# Design review: an antibody Fv against a TonB C-terminal domain-containing protein

The starting design is an antibody Fv that sits against a helix and a neighbouring strand of a TonB C-terminal domain-containing protein from Methylobacteriaceae. Every structure and binding effect described here is computed rather than measured.

Target sequence: MFLTPAGASAQTRVTPEVREWLSALVAKVATAVKVTRPTPGKRRPVVVEVRVVVAADGTLRDVSVERGSGSRRTDESALAAVMAAAPFGPPPKELLARDGTADLSFPMELAHRR

Starting design: VH: QVQLQESGPGLVKPSETLSLTCTVSGFSYDDYYDHWVRQAPGKGLEWLGVIMNDGNMKYNTPFTSRLTISVDTSKNQFSLKLSSVTAADTAVYYCARFQKSHILHWGQGTLVTVSS VL: EIVLTQSPDFQSVTPKEKVTITCRASQSIAHWFHWYQQKPDQSPKLLIKHGRFLLSGIPSRFSGSGSGTDFTLTINSLEAEDAATYYCQQFDQPKNTFGQGTKLEIK

A model of the two together, with the target as the first chain:
């Protein structure tokens, strides 16, 4: 067993607790995307990579676009979905940096309108 | 780190065209939108316009007939032209870059005085 | 056009006091809202994004709350260096808008 470095998500050991927490986060965000999306129609999916900072108590401390989709409105929809999905549950200690936050990035798939 | 710097003449005669250039340095992978904002002496911030990623420009309504924003990607620059200036156009002019849907990087500002 | 109205326009304050500045939008702008600080002869500095997220390097005495139409900036224990003009900004529409500003001075 070894310590996971702060802020280095690629170096974090994936324990069952980490997998469960990440799956729950992804599920909450996916649900929020469905609630905040425009009415369904024929659309090509687009990807926005977001970065989130989650405090030890599970509150959202920061959200930003890590890699945009090329559409400001789509990127803003991704941010709104993350904000709507908050708060998240307390992150496992393995994900917490020395400042007590979990800093992670993930892709979001959204329907591109027009 | 992205940095912005305004350049251009500090004195412009009435009825002439005010012309400023913003030079952007530093590297970023992020999408961005470039803005011009001004501030008359002792007054608040006034948004002038933006050039968006798709090349479309949007101007603040009072300026639509006088304002042109342009970009030179080869020099990493964007520019402001404001025609038919009067003393009311005397202000500090800021260029700014909006990145990641939430961060706006500002230039230092340059004072342009409209005087005979 | 979205109008942002700040309150107060001006306030003279004593160090260590709690200061509250408000900004009201003429229509809902959800979270597409920022707070800026501008000191004399300086460009504006982003303090709080989306009305609630404090930027890295900004002292924790600053906080923001609100969404939709009503936004609040709070300085819990004012320091002399906080003397500045504060602006709210909306970016919910392609045309941006700034509030008229709130000037804070130290007694």
């Amino acid at each position: 067993m070894f310590l996971t470095p702060a802020g280095a998500s690629a170096q974090t050991r994936v324990t069952p607790e980490v997998r469960e927490w990440l799956s729950a986060l992804v599920a909450k965000v996916a649900t929020a995307v469905k609630v905040t999306r425009p009415t369904p129609g024929k659309r090509r999916p687009v990807v926005v990579e977001v970065r989130v900072v989650v405090a030890a108590d599970g509150t959202l401390r920061d959200v930003s676009v890590e890699r945009g989709s090329g559409s400001r409105r789509t990127d803003e929809s991704a941010l709104a979905a993350v904000m709507a999905a908050a708060p998240f549950g307390p992150p496992p200690k393995e994900l917490l940096a020395r400042d007590g936050t979990a800093d992670l990035s993930f892709p979001m798939e959204l329907a591109h309108r027009r | 780190q992205v940095q912005l710097q305004e350049s251009g003449p500090g004195l412009v005669k009435p009825s002439e065209t005010l012309s400023l250039t913003c030079t952007v340095s530093g590297f970023s992978y992020d999408d961005y939108y470039d803005h011009w904002v001004r501030q008359a002496p002792g007054k608040g911030l006034e948004w002038l316009g933006v050039i968006m990623n798709d090349g479309n420009m949007k101007y603040n309504t009072p300026f639509t007939s006088r304002l042109t924003i342009s970009v030179d990607t080869s020099k990493n620059q964007f520019s402001l032209k404001l025609s038919s200036v009067t003393a009311a156009d005397t202000a500090v002019y800021y260029c700014a870059r909006f990145q990641k849907s939430h961060i706006l990087h500002w230039g230092q500002g340059t004072l342009v005085t409209v005087s005979s | 056009e979205i109008v942002l109205t700040q309150s107060p326009d001006f306030q003279s304050v004593t160090p260590k006091e709690k200061v509250t500045i408000t900004c009201r939008a003429s229509q809902s702008i959800a979270h597409w809202f920022h707070w800026y600080q501008q000191k004399p002869d300086q460009s504006p500095k982003l303090l709080i994004k989306h009305g609630r997220f404090l930027l890295s390097g900004i002292p924790s005495r600053f906080s923001g709350s609100g969404s939709g139409t009503d936004f609040t900036l709070t300085i819990n224990s004012l320091e002399a260096e906080d003397a500045a003009t504060y602006y709210c900004q909306q970016f919910d529409q392609p045309k941006n808008t700034f509030g008229q500003g709130t000037k804070l001075e130290i007694k």

Residues are numbered sequentially along each chain, not by an antibody scheme. Light-chain His31, Trp32, His50 and Phe53 gather around target Met83, while light-chain Lys49 forms a salt bridge with target Asp62. Heavy-chain Tyr33 and His102 rest against target Arg72 and Ser64, respectively.

## Heavy-chain Lys100Thr and light-chain Lys49Glu

This double mutant's affinity is estimated to be far lower than that of the incumbent, the starting design. Heavy-chain Lys100 only grazes target Val65 and Glu66, whereas light-chain Lys49 pairs with target Asp62 and hydrogen-bonds to the target's Val63 backbone. The mutant cannot be placed reliably. Glutamate probably repels target Asp62, though the two changes are not separated.

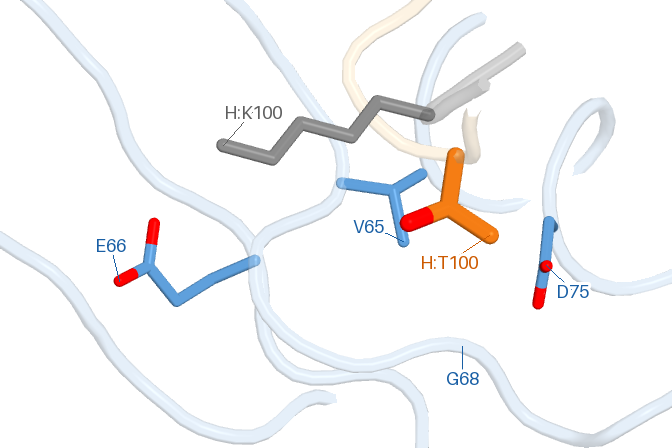
Heavy-chain Lys100Thr, overlaid on the incumbent's pose, with the old side chain gray, the new one orange, and target Val65, Glu66, Gly68 and Asp75 blue. Each close-up shows one of several predicted models, with close polar atoms joined by dashes; a bond that most other predictions lack is treated as absent in the text.

## Light-chain Arg52Trp

Light-chain Arg52Trp is predicted to weaken binding sharply. The arginine, in CDR-L2, only brushes target Leu60, yet the mutant has no dependable pose. So slight a contact does not explain the loss, although a bulky indole might disturb the loop.

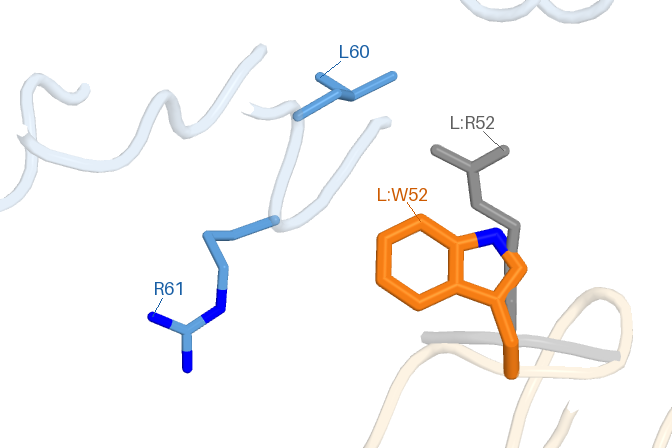
Light-chain Arg52Trp, overlaid on the incumbent's pose, beside target Leu60 and Arg61.

## Light-chain Ala30Asp

With light-chain Ala30Asp, the mutant is expected to outperform the incumbent, and the change is carried forward. Neither residue at this CDR-L1 position keeps a contact with the target. Elsewhere, heavy-chain Phe98 gains packing against target Arg72, and heavy-chain His102 trades target Ser64 for Glu76. The benefit therefore appears indirect, perhaps a small adjustment in how the Fv sits.

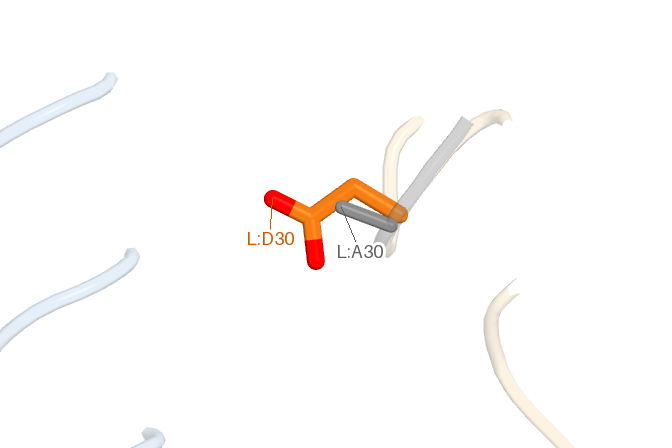
Light-chain Ala30Asp, with no target residue near enough to draw.

## Light-chain Pro94Tyr

The light-chain Pro94Tyr mutant's estimated affinity is lower than the incumbent's. Neither side chain engages the target, but heavy-chain Phe98 and the backbone of light-chain Phe91 both lose target Arg72, and heavy-chain His102 loses target Glu76. Proline restricts the backbone, so it may hold CDR-L3 in a shape that supports those contacts.

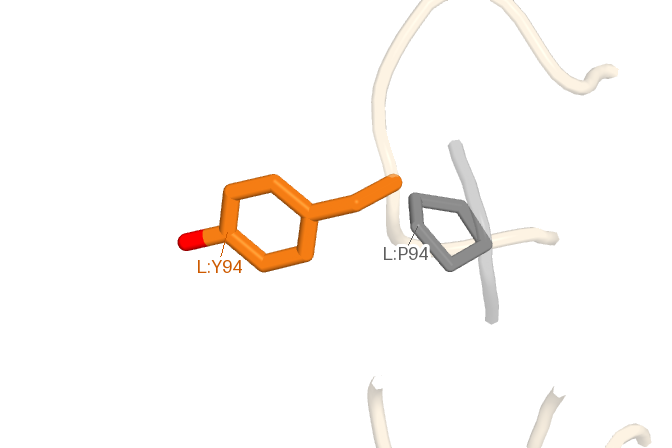
Light-chain Pro94Tyr, with no target residue within drawing range.

## Heavy-chain Asp31Ala and light-chain Phe53Gly

Together, these changes are predicted to weaken binding greatly. Heavy-chain Asp31 lies near the like charge of target Asp75, while light-chain Phe53 covers target Leu60, Arg61, Asp62, Val63 and Met83. No convincing pose emerges for the mutant. Losing a ring that spans strand and helix plausibly outweighs any relief of repulsion, but neither change is tested alone.

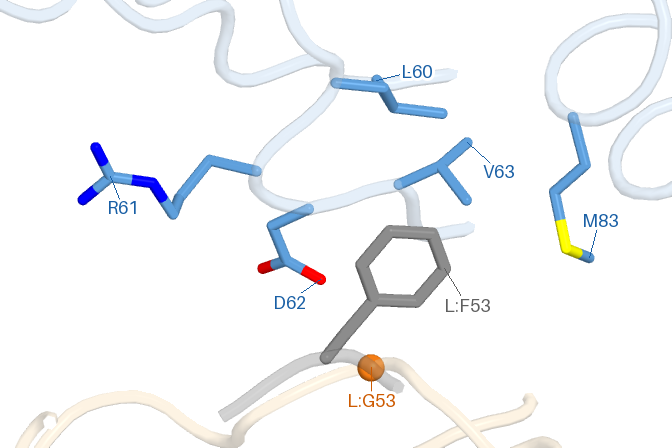
Light-chain Phe53Gly, overlaid on the incumbent's pose, with target Leu60 to Val63 and Met83.

## Heavy-chain Tyr33Met and light-chain His31Tyr

This pair is expected to bind better than the incumbent, and both changes are kept. Light-chain Tyr31 retains the histidine's contact with target Met83 and adds target Ala80. Heavy-chain Met33 only skims target Arg72, where the tyrosine packed, and heavy-chain Phe98 and light-chain Phe91 also lose that arginine. Broader cover of the helix's nonpolar face may drive the gain, but the credit belongs to the pair.

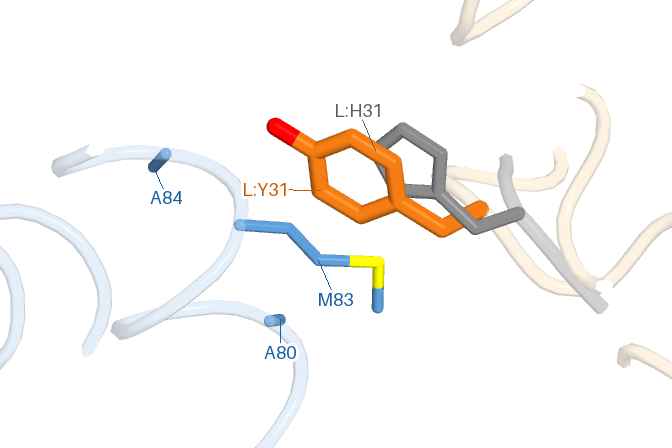
Light-chain His31Tyr beside target Ala80, Met83 and Ala84.

## Light-chain Lys49Tyr

Affinity is estimated to fall below the incumbent's with light-chain Lys49Tyr. This framework position exchanges its salt bridge with target Asp62 for a hydrogen bond. The Fv shifts, bringing light-chain Tyr31 onto target Ala84 and light-chain Arg52 onto target Met83. Those additions apparently fail to replace the charge pair, which suggests that a positive charge matters here.

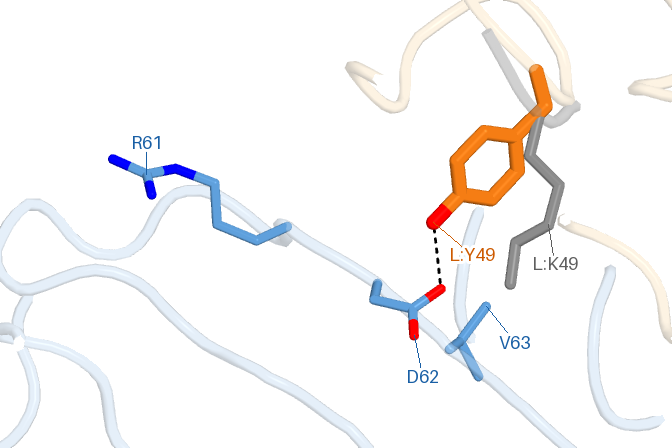
Light-chain Lys49Tyr beside target Arg61, Asp62 and Val63.

## Heavy-chain Met33Leu and light-chain Phe53Tyr

The computation predicts much weaker binding for this pair. Heavy-chain Met33 has only a glancing contact with target Arg72, while light-chain Phe53 lies across the target strand and Met83. The mutant's placement is uncertain, so new contacts cannot be read. A hydroxyl may fit poorly in the ring's closely packed site, though the branched leucine could also contribute.

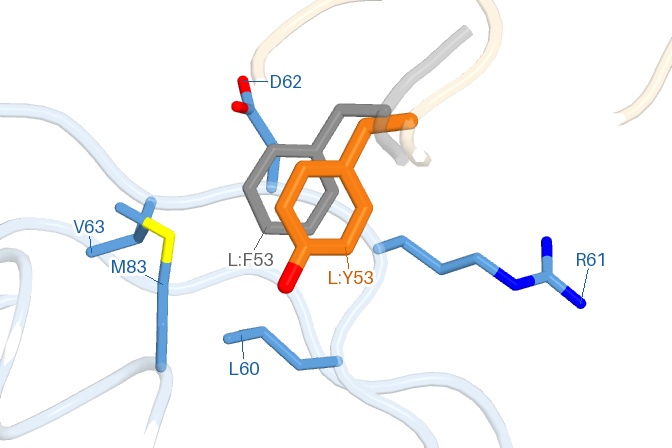
Light-chain Phe53Tyr with target Leu60 to Val63 and Met83.

## Light-chain His50Met and Phe53Trp

Against light-chain His50Met with Phe53Trp, the incumbent is expected to remain much the better binder. The methionine keeps the contact with target Met83, and the tryptophan keeps the phenylalanine's partners while adding a hydrogen bond to the target's Leu60 backbone. Light-chain Phe91 regains its backbone bond to target Arg72. However, heavy-chain Asp31 now lies near target Asp75, and light-chain Asp92 near target Glu76. These like charges may cost something, but the contacts do not fully explain so large a drop.

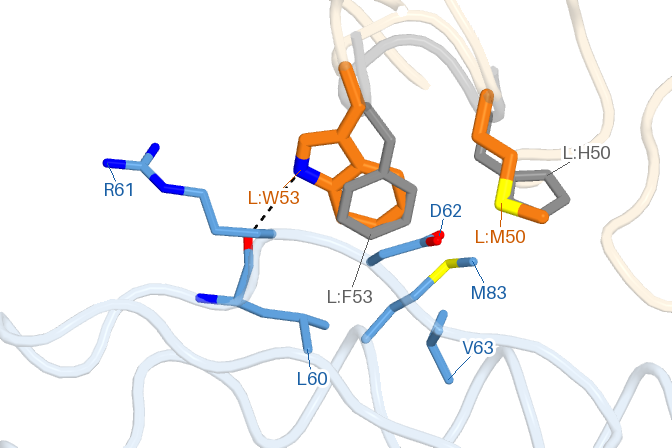
Light-chain Phe53Trp and His50Met with target Leu60 to Val63 and Met83.

## Heavy-chain Lys100Thr and light-chain Tyr31Asn

This mutant's affinity is estimated to be lower than the incumbent's. Heavy-chain Thr100 settles against target Val65, where the lysine merely grazed target Gly68. Light-chain Asn31 holds target Met83 but gives up Ala80. A small polar amide probably covers this surface less well than a ring, although the threonine's share is unknown.

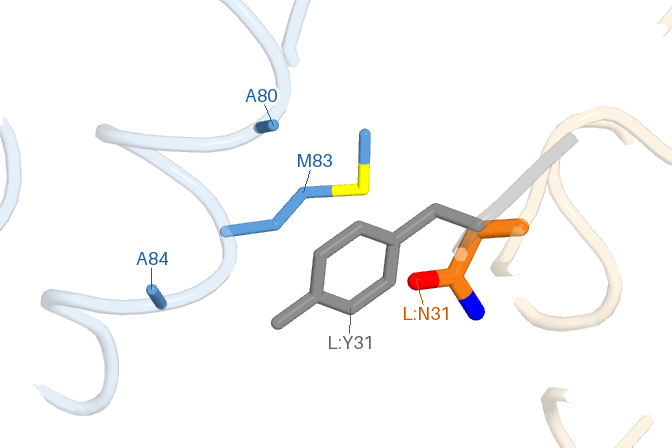
Light-chain Tyr31Asn beside target Ala80, Met83 and Ala84.

## Light-chain Trp32Phe

Light-chain Trp32Phe is predicted to weaken binding severely. The tryptophan lies along the target helix over Glu76, Leu79, Ala80 and Met83, and with phenylalanine the Fv finds no trustworthy pose. Aromatic character alone seems insufficient, and spanning these helical turns probably takes the larger indole.

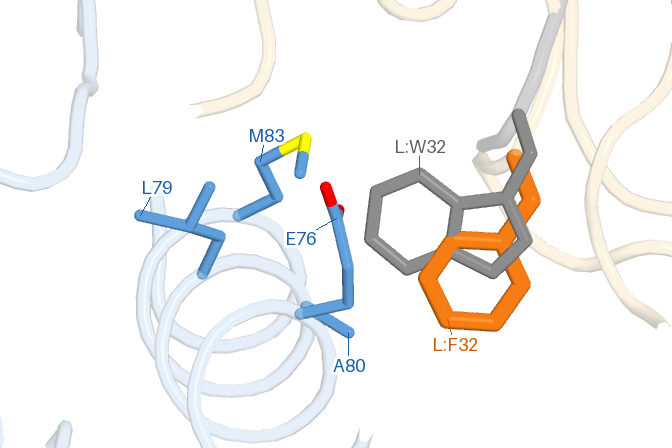
Light-chain Trp32Phe with target Glu76, Leu79, Ala80 and Met83.

## Heavy-chain His102Ala

If heavy-chain His102Ala is made, the incumbent is expected to stay the better binder. The histidine, in CDR-H3, leans on target Glu76, whereas alanine makes no lasting contact. Heavy-chain Asp31 also comes close to target Asp75. Lost packing and added repulsion could both contribute.

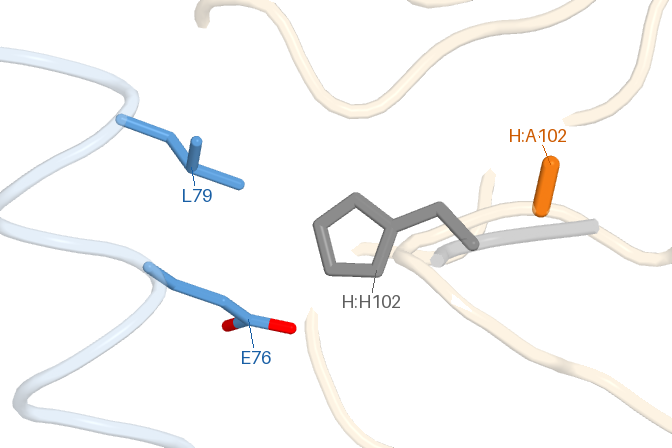
Heavy-chain His102Ala near target Glu76 and Leu79.

## Light-chain Phe53Tyr

On its own, light-chain Phe53Tyr gives a lower estimated affinity than the incumbent's. The ring still meets target Leu60, Arg61 and Met83 but loses Asp62 and Val63, suggesting that the hydroxyl prevents it from seating fully along the strand. The drop is smaller than when heavy-chain Met33Leu accompanies it, so that change probably adds a penalty in the pair.

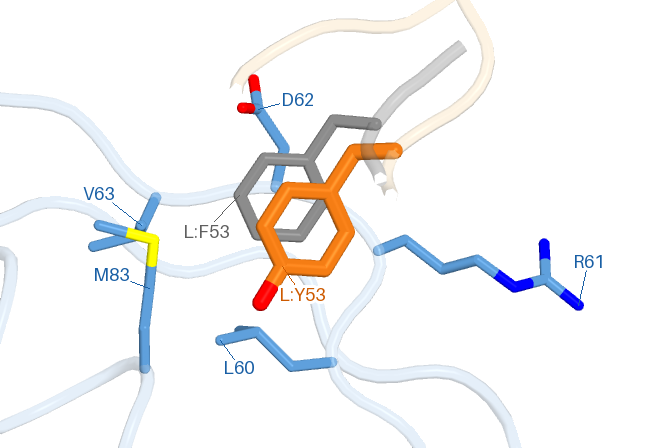
Light-chain Phe53Tyr beside target Leu60 to Val63 and Met83.

## Light-chain Trp32Ser

A large loss of binding is predicted for light-chain Trp32Ser. Of the tryptophan's broad contact with the helix, only a faint touch on target Glu76 survives. The Fv repositions, with light-chain Tyr31 meeting target Glu76 and light-chain Gln93 meeting target Arg72. As with phenylalanine, a smaller side chain seems unable to anchor the original arrangement.

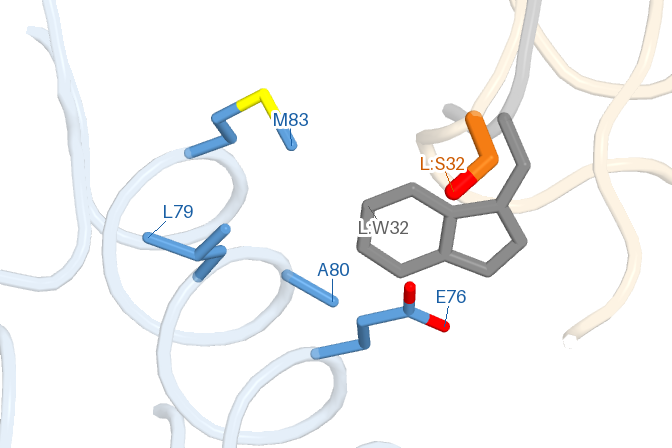
Light-chain Trp32Ser with target Glu76, Leu79, Ala80 and Met83.

## Light-chain Tyr31Arg and Phe53Tyr

If light-chain Tyr31Arg and Phe53Tyr are combined, the incumbent is expected to bind far better than the mutant. Both original rings touch target Met83, with the tyrosine also covering target Ala80 and the phenylalanine the strand. The mutant has no well-defined pose. It fares worse than Phe53Tyr alone, suggesting that a flexible, charged arginine suits the nonpolar patch poorly.

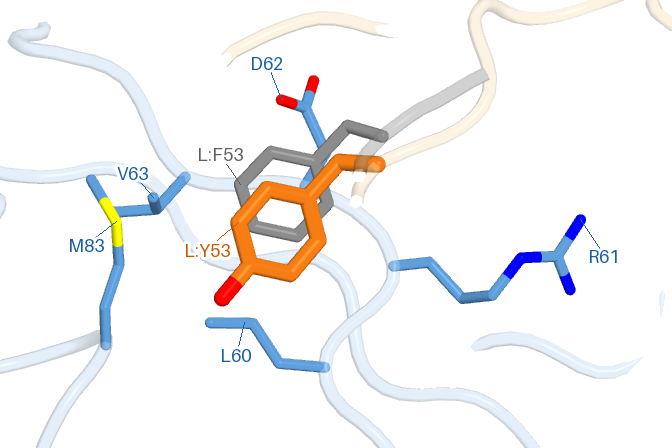
Light-chain Phe53Tyr shown with target Leu60 to Val63 and Met83.

## Light-chain Gln93Asp

The light-chain Gln93Asp mutant's affinity is estimated to be higher than the incumbent's, and the change is kept. Neither residue at this CDR-L3 position makes a persistent target contact, so the contacts leave the gain unexplained. Longer-range attraction to target Arg72 or Arg73 is one possibility.

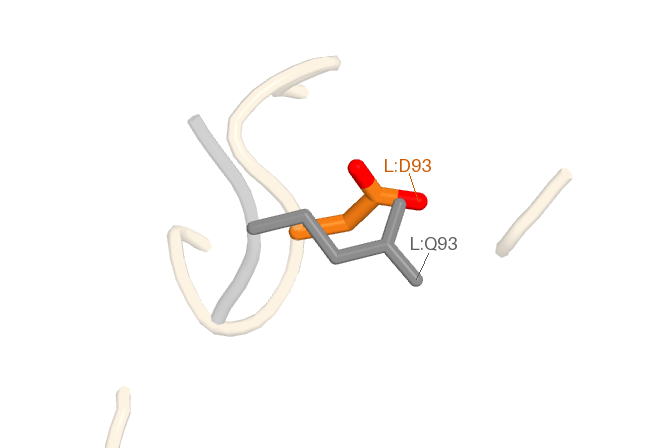
Light-chain Gln93Asp, with no target residue close enough to show.

## The resulting design

Best design overall: VH: QVQLQESGPGLVKPSETLSLTCTVSGFSYDDYMDHWVRQAPGKGLEWLGVIMNDGNMKYNTPFTSRLTISVDTSKNQFSLKLSSVTAADTAVYYCARFQKSHILHWGQGTLVTVSS VL: EIVLTQSPDFQSVTPKEKVTITCRASQSIDYWFHWYQQKPDQSPKLLIKHGRFLLSGIPSRFSGSGSGTDFTLTINSLEAEDAATYYCQQFDDPKNTFGQGTKLEIK

It carries heavy-chain Tyr33Met and light-chain Ala30Asp, His31Tyr and Gln93Asp, and is predicted to bind far better than the starting design. In its interface, modelled with moderate confidence, heavy-chain Asp31 forms a salt bridge with target Arg72, and light-chain Tyr31 hydrogen-bonds to the backbone of target Ala84.

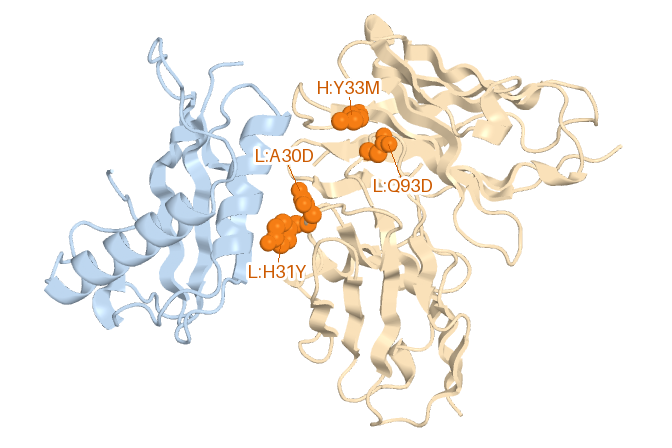
The whole final complex, with the target pale blue, the binder pale orange, and side chains that differ from the start as orange spheres.

## What this target wants from a binder

The predictions favor an aromatic cluster around target Met83. On the light chain, that means tryptophan at 32 along the helix, phenylalanine at 53 across the strand and, on evidence from paired changes, tyrosine at 31 over target Ala80. Light-chain His50 completes the cluster but is never varied alone. The predictions also favor light-chain Lys49 opposite target Asp62, and aspartates at light-chain 30 and 93, outside the direct contacts.

They argue against shrinking light-chain Trp32, adding a hydroxyl to light-chain Phe53 or removing the charge of light-chain Lys49. Light-chain Arg52 and Pro94 and heavy-chain His102 also deserve caution: they touch the target little or not at all, yet the replacement tried at each lowers predicted binding.